A protein surface rich in charged and polar side chains is already well served by water. A binder has to repay the cost of displacing that water, through well-placed hydrogen bonds, complementary charges and whatever nonpolar contact it can find. This is the problem posed by our site on ribose-5-phosphate isomerase from Metamycoplasma hominis, where helices and loops present glutamates, lysines, asparagines and a histidine, with little exposed hydrocarbon.

The target sequence is: MKTTVKITSDHAGYDAKINLAKRLENEGYNVELFGSKTNNNSDSYADAAIELVNEIHKDGNPDENKNVKYVAFCGSGIGIEMTLNKFKGIRAARVTNENESHLAKLHNNANVLCMGGRLLEGNEVEKIFHSWENTEFEGGRHLERIKKLSSIGEN

We start from a helical minibinder of 66 residues: LEELNRLAKKYAPFVYFAQDKGGLSEAEVTEFWRLRRKLRDEPEELTPEEQATFRRLFAKVEAALQ

Backbone model:
């Protein structure tokens, strides 16, 4: 069964979203796009984040649904990460390289990957995605830390 | 296929390290991820030739770790 990657962005992350989508489609993923339709409209990363949250809610528990992966871009990745993390059950991690991406999954079970579309080039984004997707949560002592997060959040 | 899964888990974290050391080309990295995805999603579709290719890629990653 093909893995589906759902990618959102505001305008500042639009080009990065499109570039990652093309790369992943060439690699055999199903890709679905959300958020901004252009790279030059002054839209809100918060609205882009909410679009993705709605998809996550439709798809069910992101920790159990191994067939869908969630990615978000804004200019720096920070604003969209902050917005996503206001929702219960979402552990969004903004990362800048493959090692941070590995640790985001390995130690923190991040279920949404966030990146800055103005900070990273397409090959860097692709490395970050593969590092995150191909790392398994280590569990163990990290379970207690993320359990506290599960009850925190507005939605 | 259990052995291939075990080897894929062992070497996947080092693919980009191996590439940086010149042990894997860009095409070989792409093929590594394609085969790992195929093993995960459609293991019964993985041909003997693809299994042999994957094992060669594991060996290249291992060599780069030396």
């Amino acid at each position: 069964m093909k893995t589906t990657v759902k990618i959102t962005s505001d305008h500042a992350g639009y080009d990065a979203k499109i570039n990652l989508a093309k790369r992943l489609e060439n690699e055999g993923y199903n890709v679905e796009l959300f958020g901004s339709k252009t790279n030059n409209n002054s839209d809100s990363y918060a609205d882009a984040a909410i679009e993705l949250v709605n998809e996550i809610h439709k798809d069910g528990n992101p920790d159990e649904n191994k067939n869908v992966k969630y990615v978000a871009f804004c200019g720096s990745g920070i604003g969209i990460e902050m917005t996503l993390n206001k929702f219960k059950g979402i552990r969004a991690a903004r990362v800048t390289n493959e090692n941070e991406s590995h640790l985001a999954k390995l130690h923190n079970n991040a279920n949404v990957l966030c990146m800055g579309g103005r900070l990273l080039e397409g090959n860097e984004v692709e490395k970050i995605f593969h590092s995150w997707e191909n790392t398994e949560f280590e569990g163990g002592r990290h379970l207690e830390r993320i359990k506290k997060l599960s009850s925190i959040g507005e939605n | 296929l259990e052995e291939l899964n075990r080897l894929a888990k062992k070497y996947a974290p080092f693919v980009y390290f191996a590439q940086d050391k010149g042990g894997l080309s860009e095409a070989e990295v792409t093929e590594f991820w394609r085969l790992r995805r195929k093993l995960r999603d459609e293991p019964e579709e993985l041909t003997p030739e693809e299994q042999a290719t994957f094992r060669r890629l594991f060996a290249k990653v291992e060599a780069a770790l030396q």

All structures here are models, and every effect on binding comes from a computed assessment of the interface, not from an experiment. Each variant is compared with the parent sequence, meaning the best design so far. At the outset this is the starting design, which the modelling cannot place on the target with confidence.

## Variant 1: D41M

The binder bearing D41M is predicted to stick to the target less well than the parent sequence. The change replaces a short acid in the binder's second helix with a flexible, nonpolar side chain. Neither sequence has a reliable pose, so contacts cannot explain the decline. We keep D41.

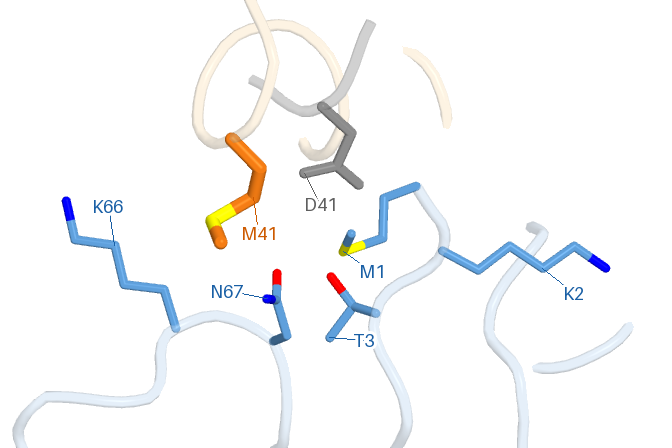
Binder change D41M near target M1, K2, T3, K66 and N67, with the old side chain in gray, the new one in orange and target residues in blue. In every panel, a dashed line is a polar contact in that particular model; only those that persist from model to model count as bonds in the text.

## Variant 2: R37H

Predicted affinity after R37H stays about level with that of the parent sequence. Histidine is shorter than arginine and mostly uncharged, a substantial difference for this second-helix position. But a tie between two designs that both lack a dependable placement says little about what the residue can do. R37 stays.

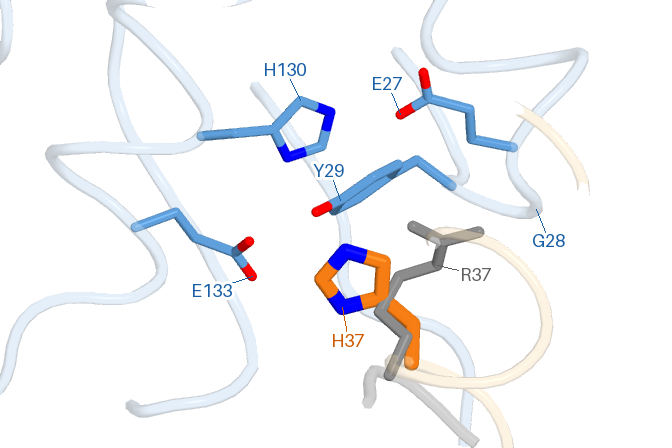
Binder change R37H with target E27, G28, Y29, H130 and E133.

## Variant 3: R36T

Variant R36T is classed as affinity-preserving in the prediction. One residue earlier in the same helix, a long cation gives way to a small, branched alcohol. Again no convincing complex forms before or after, leaving no contacts to compare, and the change is not adopted.

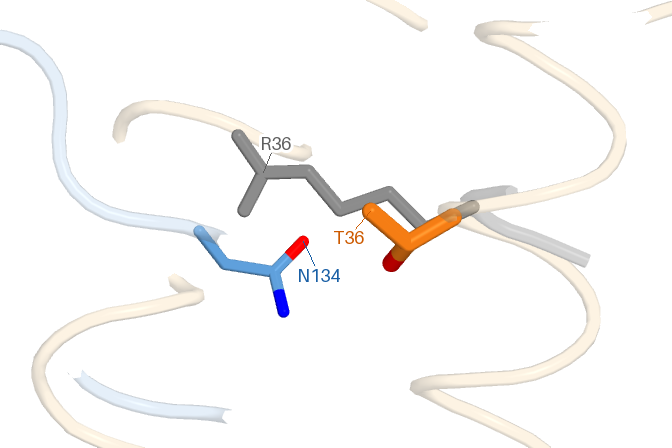
Binder change R36T beside target N134.

## Variant 4: Y16E

Y16E pushes predicted binding sharply upward. With glutamate replacing tyrosine in the first helix, the binder acquires a confident pose, in which E16 lies against target K127. An acid beside a lysine is plausibly helpful, although the model shows packing and no salt bridge. Since the whole interface comes into focus at once, this local contact may be only part of the reason. Y16E becomes the parent sequence.

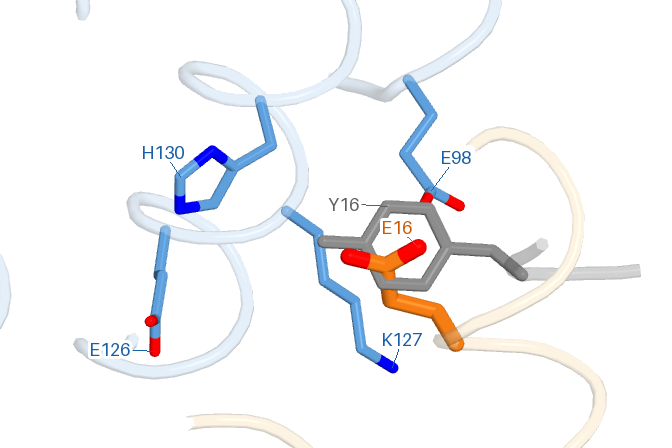
Binder change Y16E with target E98, E126, K127 and H130.

## Variant 5: E16R

Relative to the parent sequence, E16R makes the modelled interaction much weaker. Glutamate rested against target K127, whereas with arginine the binder has no reliable placement. Putting a positive charge next to a lysine is a likely liability, and the greater length may add to it.

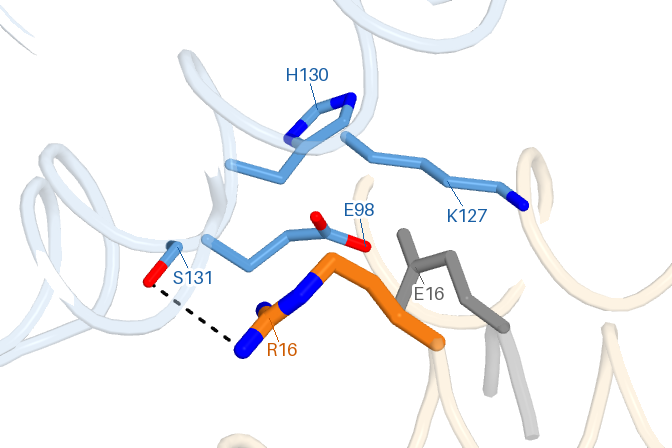
Binder change E16R with target E98, K127, H130 and S131.

## Variant 6: E16W

Applied to the parent sequence, E16W is predicted to disfavor binding strongly. The defined pose disappears, and the contact with target K127 goes with it. Tryptophan is neutral, so charge repulsion cannot account for every failure here. In this background tyrosine, arginine and tryptophan all fall short of glutamate, which suggests a preference for its smaller size, its charge or both. E16 is retained.

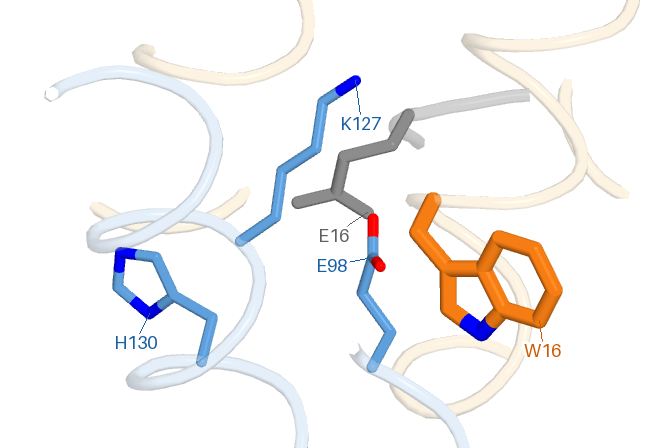
Binder change E16W with target E98, K127 and H130.

## Variant 7: D41M

The binder bearing D41M, now alongside E16, is expected to hold the target far less well than the parent sequence. This time we can see what is at stake. Binder D41 nestles against target M1, K2 and T3, forms a backbone-to-backbone hydrogen bond with M1, and hydrogen-bonds to both the backbone and side chain of T3. Methionine cannot reproduce the polar bonds of a carboxylate, which probably explains why the pose is lost.

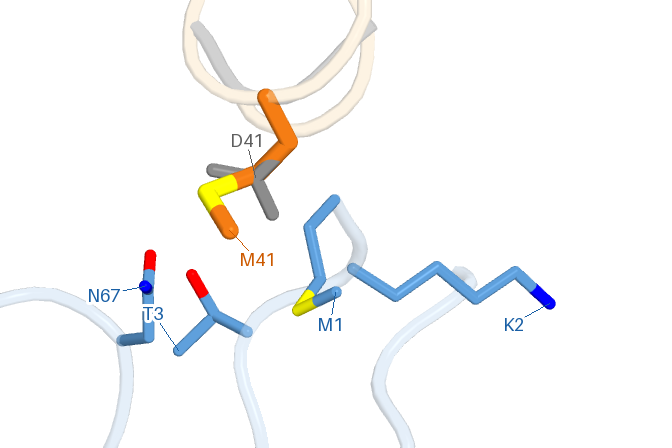
Binder change D41M, overlaid on the earlier design's pose, with target M1, K2, T3 and N67.

## Variant 8: D41E

Computed affinity drops steeply after D41E. Glutamate keeps the charge and adds just one methylene group, yet the binder no longer docks convincingly. The inference is that aspartate's bonds to target T3 depend on exact reach as well as on the acid itself. The parent sequence keeps D41.

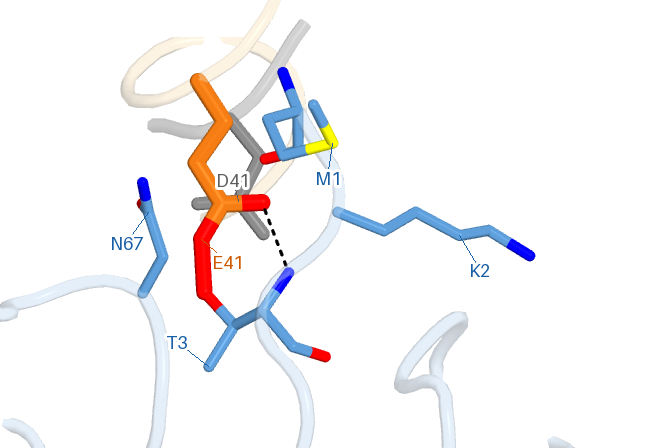
Binder change D41E with target M1, K2, T3 and N67.

## Variant 9: K9R

Variant K9R is predicted to be strongly affinity-lowering. In the parent sequence, K9 of the first helix forms a salt bridge with target E136; with arginine, no trustworthy pose remains. Arginine can also pair with glutamate, so the contacts do not explain a loss this large. Its broader tip may fit poorly, but that is conjecture. K9 stays.

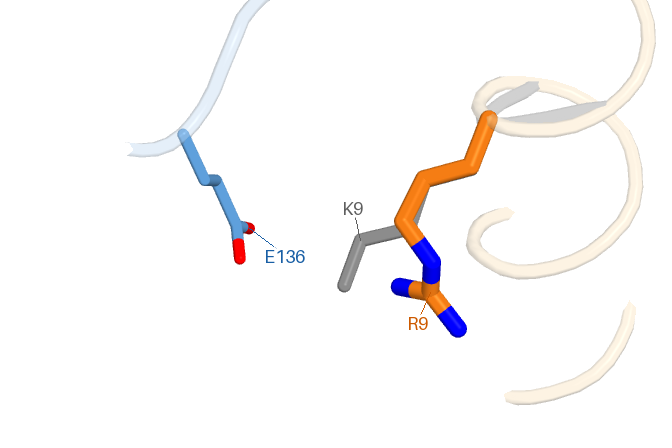
Binder change K9R, overlaid on the earlier design's pose, beside target E136.

## Variant 10: R40L

R40L moves predicted binding upward. This is instructive, because binder R40 had a hydrogen bond to target T3 and a salt bridge with E133, while leucine makes no persistent contact with the target.

Look one helical turn back. Binder R37 gives up its hydrogen bonds to the backbone of target E27 and G28, and instead hydrogen-bonds to T3 and Y29 and packs against T3. Binder T30 also loses its contact with target N26. A reasonable reading is that the neighboring arginines competed for the same patch, and that removing one lets the other settle there. R40L joins E16 in the parent sequence.

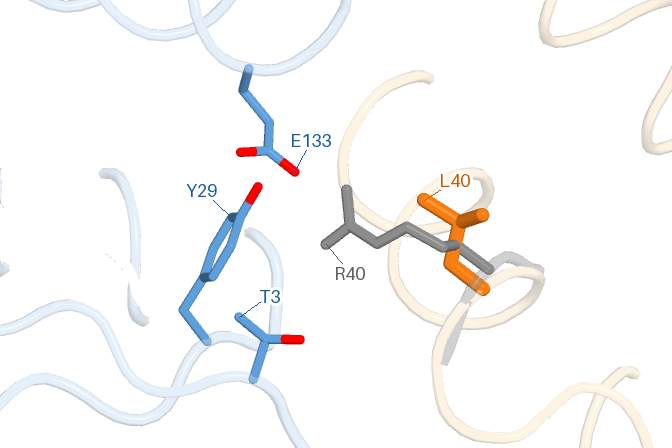
Binder change R40L with target T3, Y29 and E133.

## Variant 11: R34F

R34F leaves the modelled interaction neither clearly stronger nor weaker than in the parent sequence. In the second helix, R34 packs against target E27. Phenylalanine keeps that contact and extends it to G28, while binder T30 regains target N26. The arginine's charge therefore seems dispensable, and the additional packing brings no evident reward. The change is not carried forward.

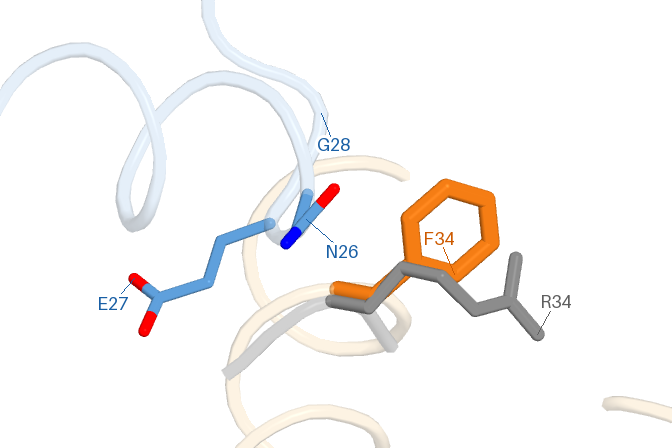
Binder change R34F with target N26, E27 and G28.

## Variant 12: E16Y

Applied to the parent sequence, E16Y is predicted to favor binding. Glutamate touched only target K127, whereas tyrosine lies against both K127 and H130, and its ring plausibly covers more of that helix face.

Notice that this restores the starting residue. With R40 present, glutamate does far better than tyrosine; with L40, the order reverses. Tyrosine's wider contact apparently pays off only once the second helix can seat itself suitably. The parent sequence now carries Y16 and L40.

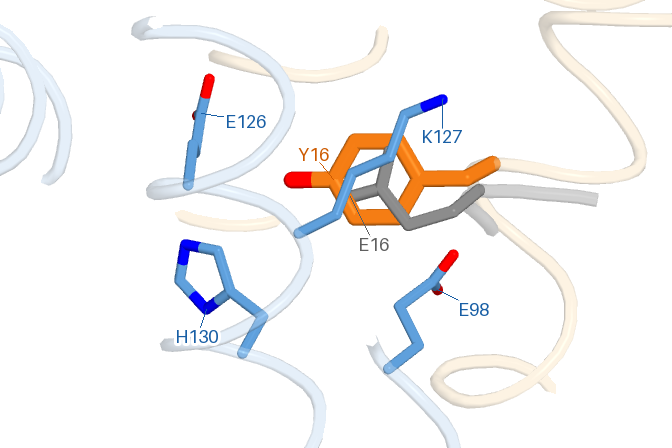
Binder change E16Y with target E98, E126, K127 and H130.

## Variant 13: W33L

The binder bearing W33L is predicted to stick far more weakly than the parent sequence. W33, in the second helix, spans target E27, H130 and N134, and with leucine the pose becomes uncertain. Leucine is hydrophobic too, so what is missing is probably the broad, flat ring that reaches all these residues at once. W33 stays.

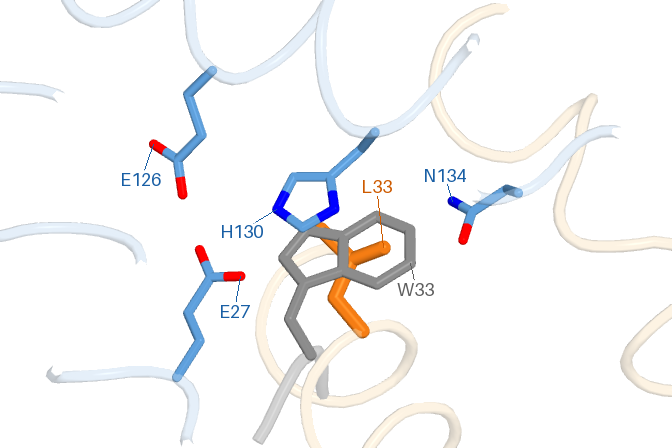
Binder change W33L with target E27, E126, H130 and N134.

## Variant 14: D20Q

Predicted affinity is essentially maintained after D20Q. Binder D20, in the first helix, only grazes target K127, and glutamine has no lasting contact. An acid near a lysine evidently need not contribute much, perhaps because both remain largely in water. The parent sequence is unchanged.

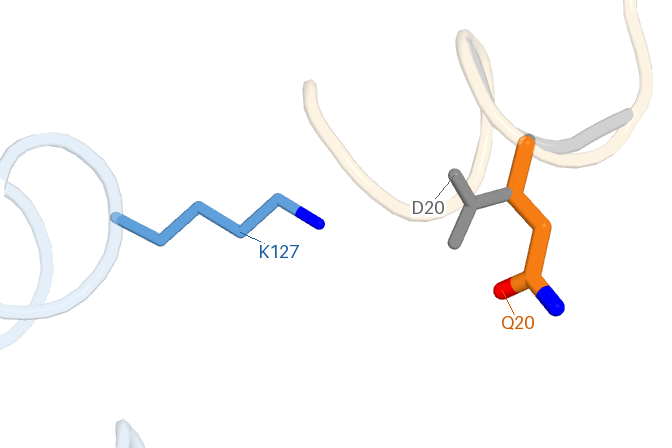
Binder change D20Q beside target K127.

## Variant 15: D41R

Variant D41R is computed to be severely affinity-lowering. Arginine is long, positive and a hydrogen-bond donor, a poor stand-in for an aspartate fitted against target M1, K2 and T3, and the binder loses its defined position. Nonpolar, longer acidic and basic replacements have all failed, which points to a need for aspartate's short reach and acceptor oxygens together.

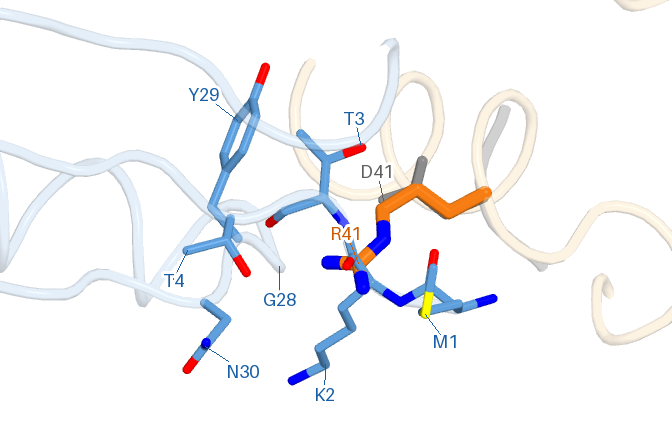
Binder change D41R, overlaid on the earlier design's pose, with target M1, K2, T3, T4, G28, Y29 and N30.

## Variant 16: W33R

W33R drives predicted binding steeply downward. One might expect arginine to suit the nearby target E27, but no reliable complex emerges to replace tryptophan's packing on E27, H130 and N134. Taken with leucine, this suggests that neither charge nor hydrophobicity alone substitutes for the large, rigid ring. W33 is kept.

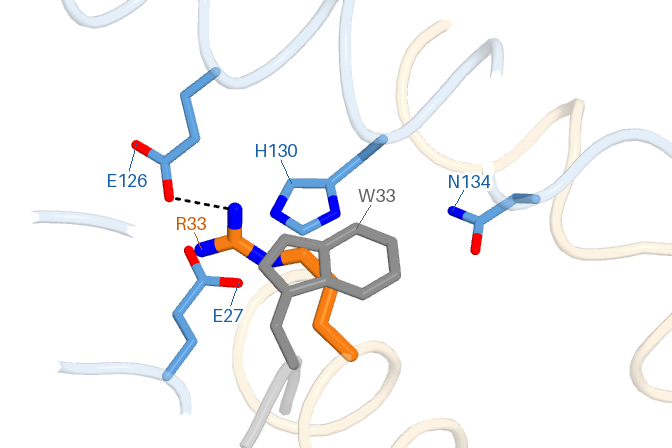
Binder change W33R with target E27, E126, H130 and N134.

## Variant 17: A12S

Relative to the parent sequence, A12S makes little difference to the predicted interaction. Binder A12, in the first helix, sits against target N134, while serine only brushes it. Either small residue seems acceptable, and the hydroxyl offers no apparent advantage. A12 remains.

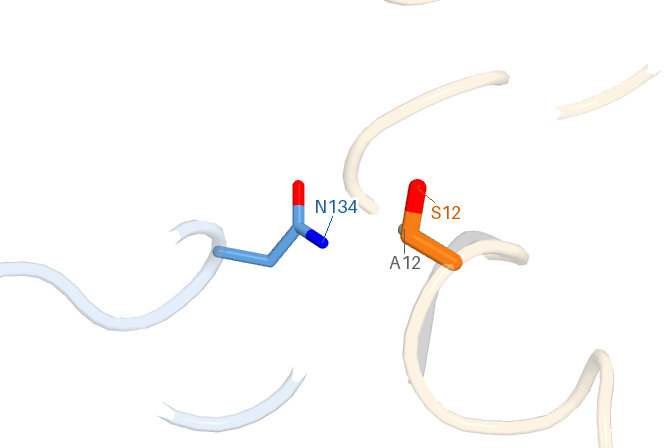
Binder change A12S beside target N134.

## Variant 18: K60Q

Applied to the parent sequence, K60Q is about binding-neutral in the model. Position 60 lies in the third helix, and neither lysine nor glutamine engages the target consistently, which fits the lack of effect from removing the charge. We keep K60.

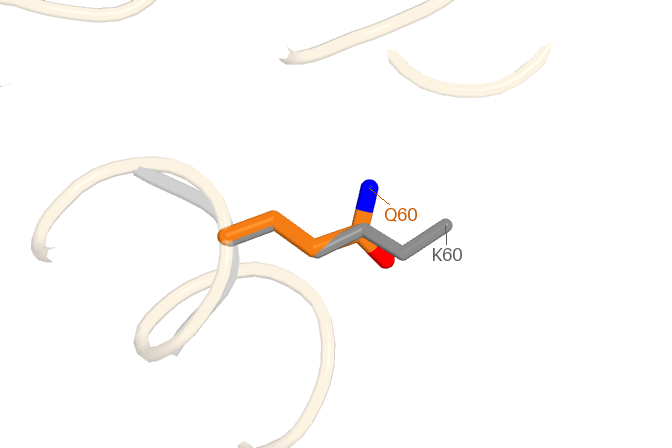
Binder change K60Q, with no target residue near enough to be drawn.

## Variant 19: P48E

The binder bearing P48E is expected to stick about as well as the parent sequence. The change exchanges a rigid proline in the third helix for a flexible acid, but neither makes sustained contact with the target. It is not adopted.

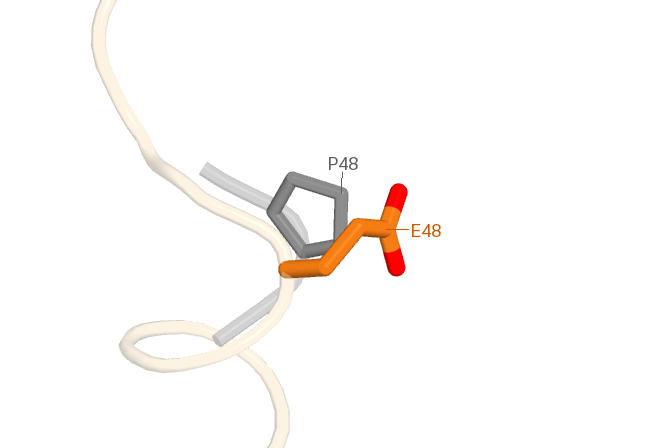
Binder change P48E, with no target residue near enough to be drawn.

## What the target asks of a binder

The best design overall is variant 12: LEELNRLAKKYAPFVYFAQDKGGLSEAEVTEFWRLRRKLLDEPEELTPEEQATFRRLFAKVEAALQ

It has a confidently modelled interface and is predicted to bind far better than the starting design. Because position 16 returns to tyrosine, the whole difference is R40L, at a position that itself has no stable contact with the target.

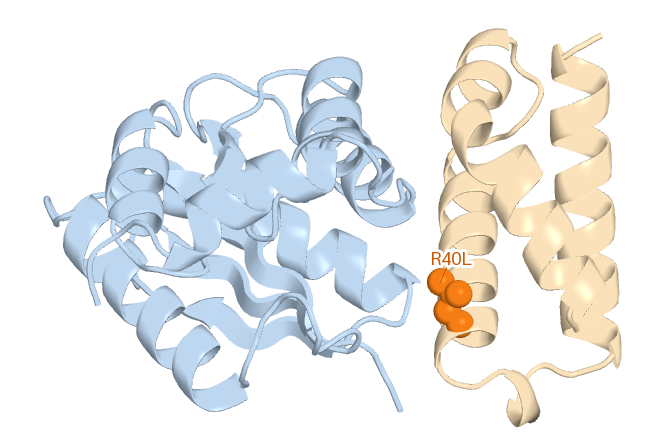
The final complex, with the target in pale blue, the binder in pale orange and the side chain that differs from the start as orange spheres.

The predictions favor an interface carried by the binder's first two helices. They call for aspartate at 41 against target M1, K2 and T3, tryptophan at 33 across target E27, H130 and N134, and lysine at 9 paired with target E136. At 16 they prefer tyrosine against target K127 and H130, provided 40 is leucine; with arginine at 40, glutamate is the best residue tried.

In the final model, binder R37 hydrogen-bonds to target T3 and Y29 and forms a salt bridge with E133, binder R36 hydrogen-bonds to target N134, and binder T30 packs against target N26. These roles are less certain, since both arginines were varied only before a pose existed and T30 was never changed. Binder positions 12, 20, 34, 48 and 60 tolerate the replacements tried.

The predictions argue against a second arginine at 40 beside R37, against giving up the ring at 33, and against trusting charge-preserving changes such as D41E and K9R. On this polar site, they favor side chains of the proper reach and shape, judged together with their neighbors.